Designing a minibinder against rubrerythrin

The target is a rubrerythrin from Acidobacteriaceae, possibly just one domain of the protein. The site is a mostly helical surface that mixes acidic side chains, hydrophobic patches and the exposed backbone of a loop. An 83-residue minibinder lies against it, using its second and third helices. Structures and effects on binding alike come from computation here, not from experiment.

Target sequence: MNEQTIKNLSTAMHGEAFAYAKYLLFAEHARQNGNTKVADLFESTAKTERFEHFSEEAQLAGLVGSDSDNLKDAIEGESYETETMYREFAQQAKQAGDLEAAKRFEEIRLDEAKHRDAFNAVLNELKK

Starting binder sequence: DMTPAERAALVARERRNLAEAERRFGDRGSPRFQLFRVLLKEAIEAAEAVVARPGDFTPSQRRIIMGALQAEGRRFQRVVASE

Modelled complex:
């Protein structure tokens, strides 16, 4: 597969994943407002993004490996998020005076550490 | 925190790892190999910019970019080992 096609595939998967989560929030808002038709459209569109577009793109990209491969990939991601990304985001927000965001980034950072530890425990059980 | 020399060494190492994997598999590698090859290349390019022009980045941005390269480099080595 051409390198630019692979780059475009990665970009598309990120867009589909973000759109999926975003449209579920829009659907929730519309239901709270009683706009059932709007909510139903966002929910059905979100399902297409996740279960058709994203799944097809992920298959082409070979995103999903073995359970062991996927656990190792997740551990790497959660470790980076815990040890570097959310720590830096929390610090930057605090220095900017954005204290609610700083608190939220720190809370998420701690949750990502719990995710990392849980993935490690399951990975170690698979290796037995 | 990495020194300028440590940042350059990490980038050089990951460039060597990428070049070796490209010699072994190249365009004949699995879709998964192709995906992680591209992801590593992008992380290397971002880190090369930090190495070349560190003053264009805050210390925090440099740590984020170099940390992402470390993570992606470890992912890539696992993908290569499974190929």
């Amino acid at each position: 597969m051409n390198e630019q096609t692979i780059k475009n595939l990665s970009t598309a998967m990120h867009g589909e994943a973000f759109a999926y989560a975003k449209y579920l929030l829009f659907a929730e808002h519309a239901r709270q407002n009683g706009n059932t038709k709007v909510a139903d459209l966002f929910e059905s569109t979100a399902k297409t993004e996740r279960f058709e577009h994203f799944s097809e793109e992920a298959q082409l990209a070979g995103l999903v490996g073995s359970d062991s491969d996927n656990l190792k990939d997740a551990i790497e991601g959660e470790s980076y998020e815990t040890e570097t990304m959310y720590r830096e985001f929390a610090q930057q927000a605090k220095q900017a005076g954005d204290l609610e965001a700083a608190k939220r980034f720190e809370e998420i950072r701690l949750d990502e550490a719990k995710h990392r530890d849980a993935f490690n425990a399951v990975l170690n059980e698979l290796k037995k | 925190d990495m020194t300028p020399a440590e940042r350059a060494a990490l980038v050089a190492r990951e460039r060597r790892n990428l070049a070796e994997a490209e010699r072994r598999f190249g365009d004949r590698g699995s879709p998964r190999f192709q995906l992680f090859r591209v992801l590593l290349k992008e992380a290397i390019e971002a880190a090369e910019a930090v190495v070349a022009r560190p003053g264009d980045f805050t210390p925090s941005q440099r740590r984020i970019i170099m940390g992402a390269l470390q993570a992606e480099g470890r992912r890539f080595q696992r993908v290569v080992a499974s190929e």

Target residues are always labelled as such; all others are the binder's. Each variant is built on and compared with the incumbent, the best design so far, and its substitutions carry forward only if it takes over that role.

1. The first variant combines R32G, K41R, R63K and G67V. R32 hydrogen-bonds to the backbone of target G62 and L63, K41 and R63 form salt bridges with target E3 and E88 respectively, and G67 grazes target Y80. Predicted affinity falls. No reliable pose emerges, so any cause is uncertain, though glycine cannot replace arginine's side-chain hydrogen bonds.

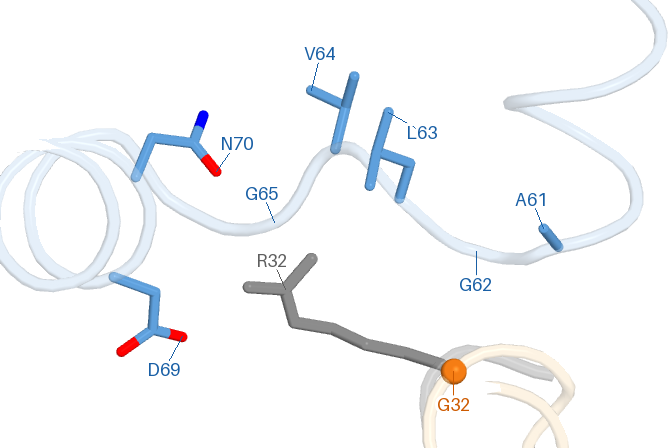
R32G beside target residues A61 to G65, with the old side chain in gray, the new in orange and the target's residues in blue. The close-ups each come from a single predicted structure, whose polar contacts are dashed; the text goes by what most predictions agree on, which may be fewer bonds.

2. R32Q, Q34H, L35Y and I64N come next. Besides R32's hold on the loop, these alter Q34 against target I6, L35 against target A61 and L63, and I64 against target E88 and F89. The variant underperforms in silico. Its placement is uncertain; a bulkier residue at 35 or a polar one at 64 may disturb hydrophobic packing.

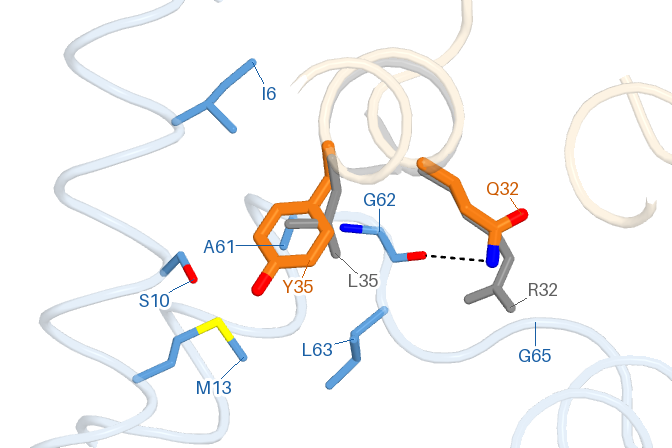
R32Q and L35Y with target I6, S10, M13 and A61 to L63.

3. This variant carries P31N, Q34K, I64V and A71L. P31 only skims target L60 to G62, Q34 rests on target I6, I64 on target E88 and F89, and A71 on target E76 and Y80. Predicted affinity rises sharply, making this the incumbent. N31 hydrogen-bonds to the backbone of target M1 and L60, and K34 to that of target M1. V64 keeps isoleucine's contacts, L71 adds target G77, and L35 now reaches target S10 and M13. New hydrogen bond donors and fuller packing probably both help, but the credit cannot be divided.

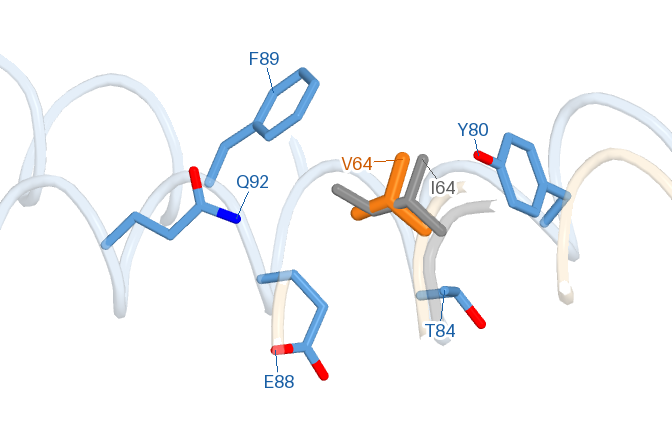
I64V among target Y80, T84, E88, F89 and Q92.

4. R32I, F36M and A68V change the loop-binding arginine and residues that lightly brush target D73 (F36) and Y80 (A68). Predicted affinity falls steeply. V68 packs on target Y80, but I32 lacks arginine's hydrogen bonds to the loop, and L35 loses target M13, A61 and L63. R32 may help seat its neighbor.

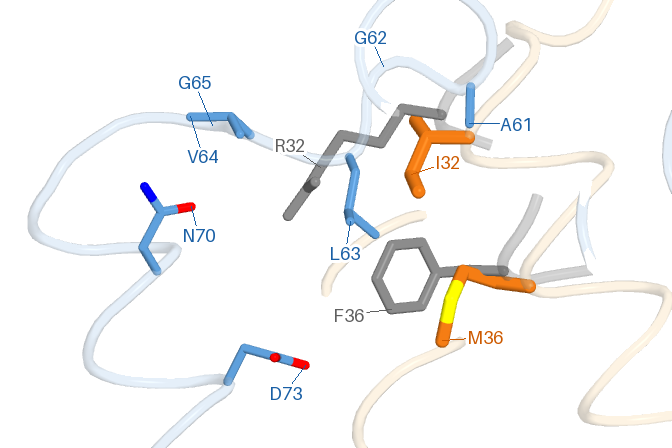
R32I and F36M with target A61 to G65, N70 and D73.

5. In K34Q, A68H and S82Q, the outgoing K34 bonds to the backbone of target M1, A68 grazes target Y80, and S82 hydrogen-bonds to target D69. The incumbent outperforms this variant in silico. H68 packs on target Y80, but the bonds from positions 34 and 82 disappear, as does N31's to target M1. These losses may add up.

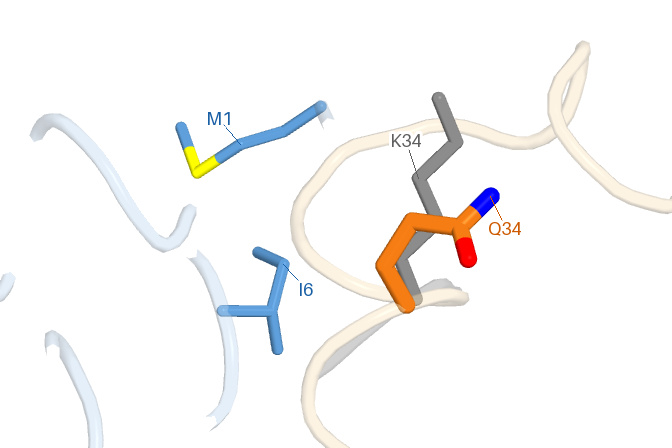
K34Q next to target M1 and I6.

6. R32L, R37K, L39Y and L71N arrive together. R32 holds the loop, R37 pairs with target E3, L39 skims target S10 and H14, and L71 covers target E76, G77 and Y80. The result is a large fall in predicted affinity. Y39 packs on target H14, but the salt bridge at 37 fades, N71 keeps only target Y80, and L35 slips off target A61 and L63. Both helices appear to lose their grip.

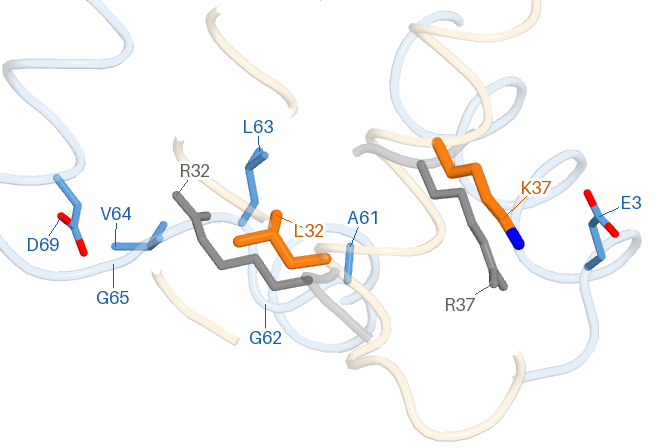
R32L and R37K with target E3 and A61 to G65.

7. R32K and K34R swap the basic residues facing the target's loop and N-terminus, while R63W replaces the partner of target E88. This design underperforms in silico. R34 keeps the bond to target M1, but K32 drops the one to target G62, W63 cannot form a salt bridge, and L35 again loses packing. Lysine, with fewer donors, may be an incomplete substitute at 32.

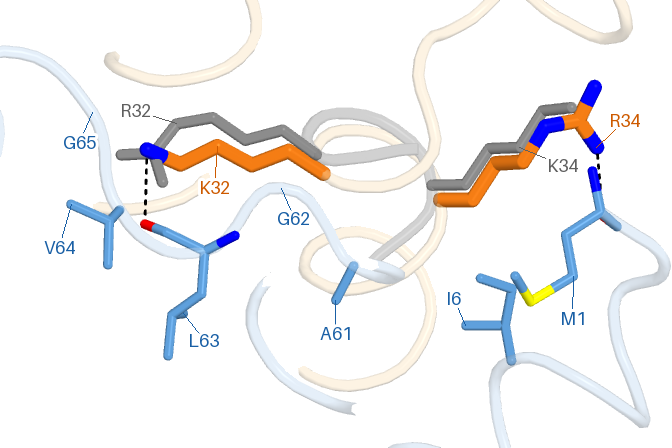
R32K and K34R with target M1, I6 and A61 to G65.

8. The substitutions are K34Q, E42K, L71M and R75P. K34 bonds to target M1, E42 grazes target K7, L71 packs around target G77, and R75 forms a salt bridge and a hydrogen bond with target D73. Predicted affinity falls a long way. The complex cannot be modelled confidently, but proline is a suspect, since it removes the charge and tends to break helices.

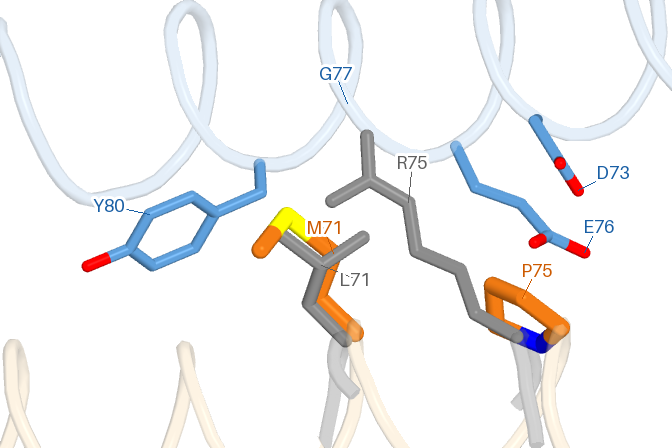
L71M and R75P facing target D73, E76, G77 and Y80.

9. N31F, R37Y, K41A and Q61P replace the asparagine bonded to target M1 and L60, the basic residues paired with target E3, and a glutamine just touching target Q92. In silico, the variant underperforms by a wide margin. With no dependable pose, lost polar contacts and a proline in helix 3 are only possible explanations.

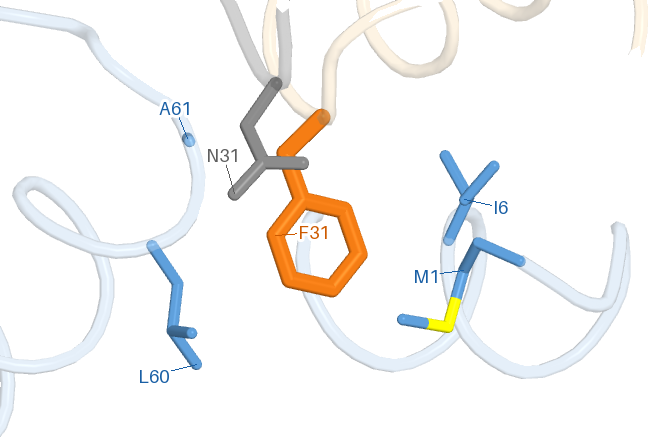
N31F near target M1, I6, L60 and A61.

10. Next are N31H, F36M, E42D and R75M. N31 bonds to the target's backbone and R75 pairs with target D73, while F36 and E42 make only glancing contact. Again predicted affinity falls heavily. The binder's position is unresolved; histidine may fit poorly at 31, and methionine has no charge to offer target D73.

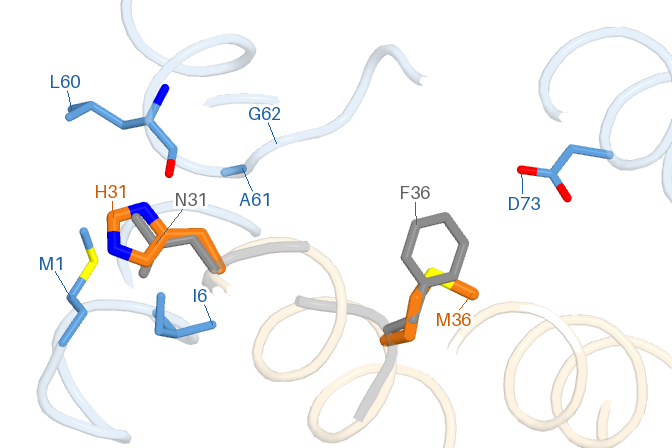
N31H and F36M with target M1, I6, L60 to G62 and D73.

11. L39E, A68K and G73L alter positions with little contact: L39 skims target S10 and H14, A68 skims target Y80, and G73 has no lasting partner. The variant outperforms the incumbent in silico and replaces it. E39 hydrogen-bonds to target S10 and H14, polar side chains that suit a carboxylate better than a leucine. K68 packs on target Y80, while S82 loses its bond to target D69. L73 makes no stable contact, though it might steady the helix.

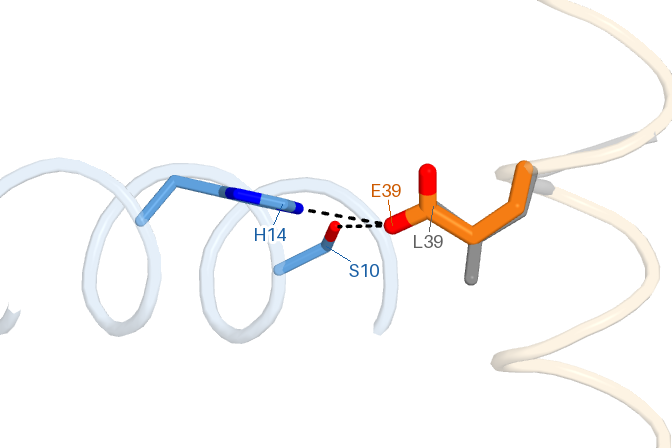
L39E opposite target S10 and H14.

12. E6D and E83Q lie away from the interface; the accompanying K34Q and E39H change the partners of target M1 and of target S10 and H14. Predicted affinity is essentially unchanged, so the incumbent stays. Q34 loses the bond to target M1, and H39 bonds only to target S10. The bonds to target M1 and H14 from these positions thus seem dispensable, which suggests K34Q alone does not explain variant 5.

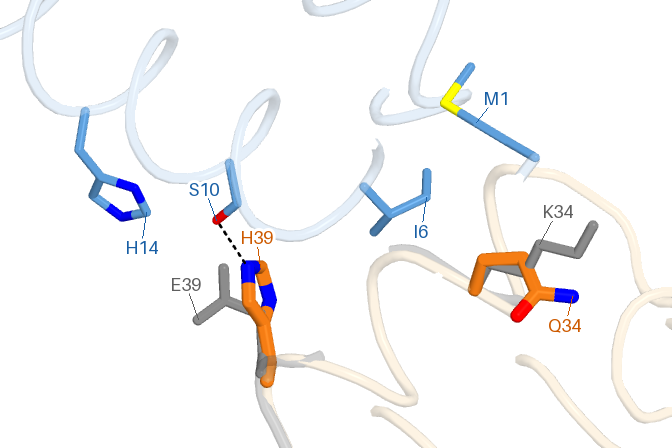
K34Q and E39H with target M1, I6, S10 and H14.

13. R32K, L35K and E39G all sit in helix 2. R32 holds the loop, L35 nestles among target I6, S10, M13, A61 and L63, and E39 bonds to target S10 and H14. A steep fall in predicted affinity follows. K32 loses the bonds to target G62 and L63, K35 hardly reaches its partners, and G39 has none. A charge probably suits the largely hydrophobic patch at 35 poorly.

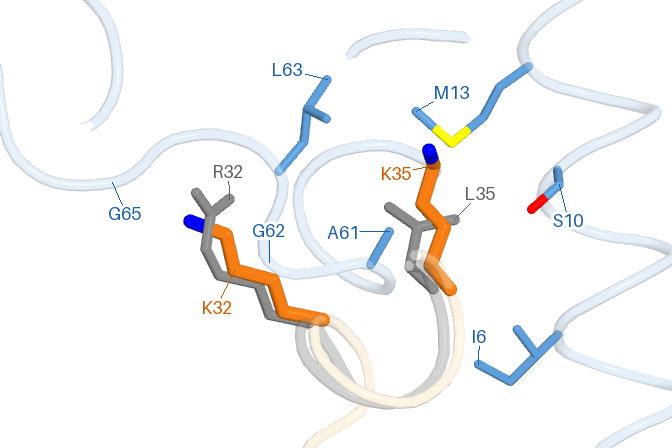
R32K and L35K with target I6, S10, M13 and A61 to L63.

14. E39L and V64I restore starting residues, and R63A joins them. E39 bonds to target S10 and H14, R63 pairs with target E88, and V64 packs on target E88 and F89. The variant underperforms in silico. I64 matches valine's contacts, so the lost hydrogen bonds at 39 and salt bridge at 63 are likelier causes.

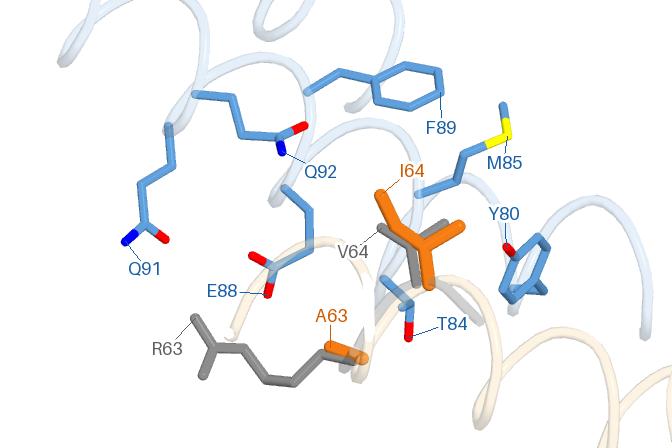
V64I and R63A near target Y80, E88, F89 and Q92.

15. S60R, V64I and R75N run along helix 3, where S60 hydrogen-bonds to target E88 and Q92, V64 packs on target F89, and R75 pairs with target D73. Predicted affinity falls markedly. R60 gains a salt bridge to target E88 and reaches target Q91 and Q95, but N75 scarcely touches target D73, and R78 loses its salt bridge to target E76. Gains at one end of the helix apparently fail to offset losses at the other.

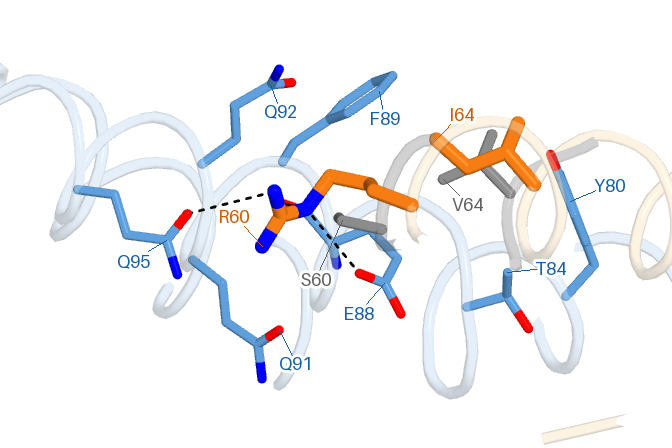
S60R and V64I with target Y80, E88, F89, Q91, Q92 and Q95.

16. Here the changes are Q61T, K68L and R78Y. Q61 grazes target Q92, K68 lies on target Y80, and R78 packs on target D69 and K72 while pairing with target E76. The design greatly underperforms in silico. T61 bonds to target Q92 and L68 keeps its packing, but Y78 offers target E76 only a neutral hydrogen bond, and R75 loses its bond to the backbone of target D73. Removing positive charge near this acidic surface is a plausible cause.

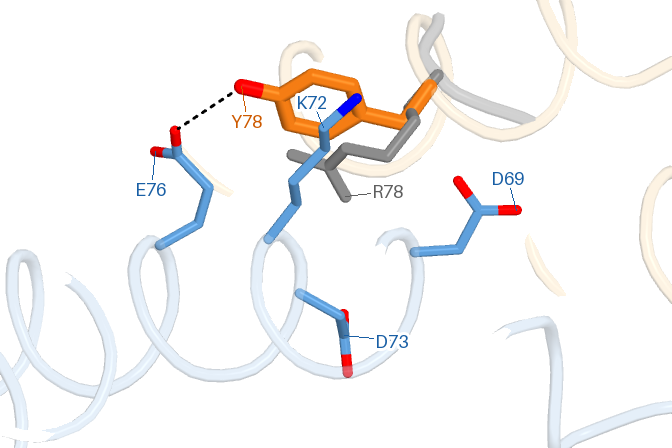
R78Y among target D69, K72, D73 and E76.

17. R37L, V64T and L71E replace a residue just brushing target E3, the valine on target F89, and the leucine over target E76, G77 and Y80. Predicted affinity falls far below the incumbent's. No trustworthy pose is found, but threonine adds polarity at a hydrophobic contact, and E71 could repel target E76.

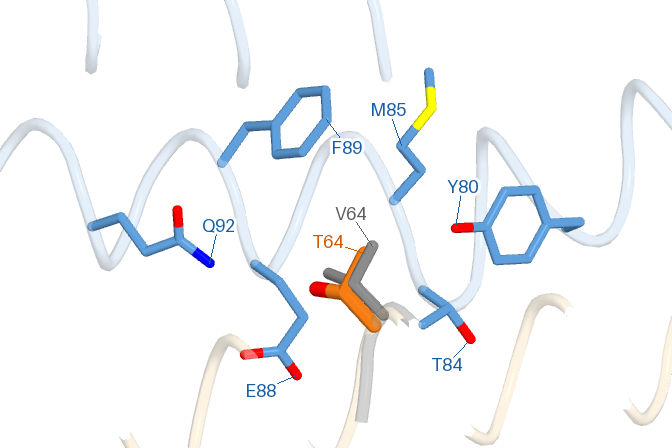
V64T near target Y80, T84, M85, E88 and F89.

18. R32L, S60G, R63A and K68Y change the loop contact, the polar partners of target E88, and the lysine on target Y80. The variant underperforms severely in silico. Y68 still packs, but side-chain hydrogen bonds at 32 and 60 and the salt bridge at 63 vanish. L35 also loses target M13, A61 and L63, again suggesting that it depends on R32.

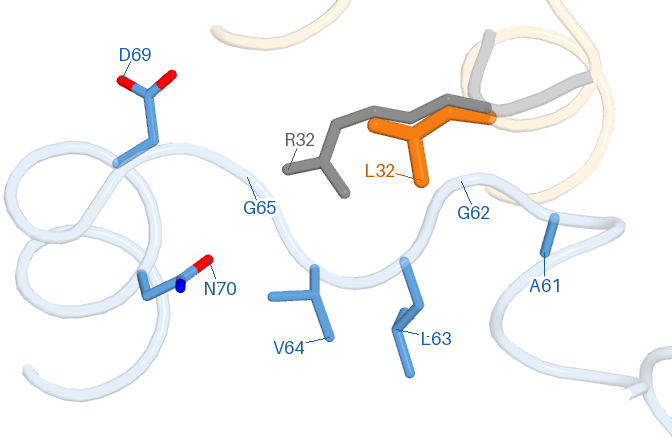
R32L beside target A61 to G65, D69 and N70.

19. L35A, G67A and L71M alter the leucine in the patch around target M13, the glycine grazing target Y80, and the leucine over target G77. Predicted affinity falls. A67 packs on target Y80 and T84, but A35 only skims target I6 and A61, M71 misses target G77, and V64's backbone bond to target Y80 is lost. Alanine is probably too small to fill the space at 35.

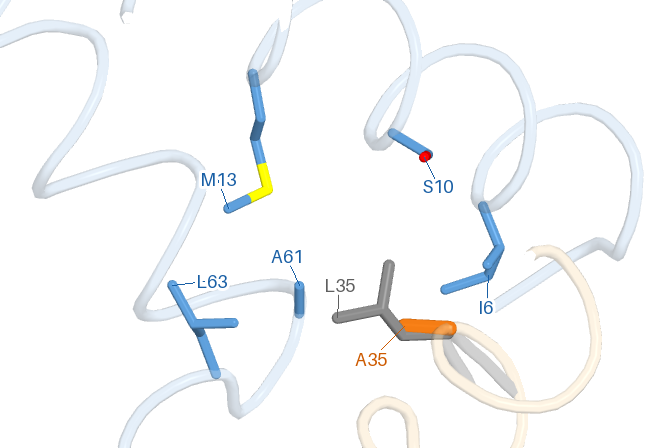
L35A facing target I6, S10, M13, A61 and L63.

The best design overall is variant 11, which carries P31N, Q34K, L39E, I64V, A68K, A71L and G73L. It far outperforms the starting design in silico, and its interface is modelled with confidence.

Final binder sequence: DMTPAERAALVARERRNLAEAERRFGDRGSNRFKLFRVELKEAIEAAEAVVARPGDFTPSQRRVIMGKLQLELRRFQRVVASE

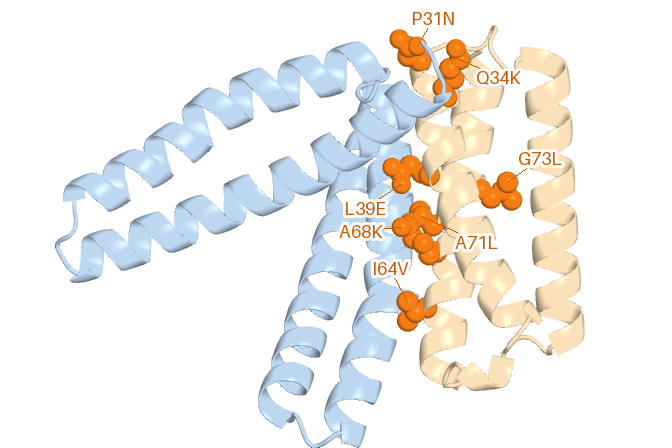
The final complex, with the target pale blue, the binder pale orange and side chains that differ from the start as orange spheres.

What does this target want? Because substitutions always come in groups, each preference is an inference. On helix 2, the predictions favor side chains that donate hydrogen bonds to exposed backbone: asparagine at 31 for target M1 and L60, and arginine at 32 for target G62 and L63. They favor leucine at 35, among target I6, M13, A61 and L63, and a polar residue at 39 that can reach target S10. Position 34 appears more tolerant.

On helix 3, they favor a branched hydrophobic residue at 64 against target F89, leucine at 71 over target G77 and Y80, and lysine lying on target Y80 at 68. Around these, S60 hydrogen-bonds to target E88 and Q92, while arginines at 63, 75 and 78 pair with target E88, D73 and E76 respectively. The predictions argue against replacing R32, removing those salt bridges, putting polar residues at 64 or 71, shrinking or charging position 35, and introducing proline into helix 3.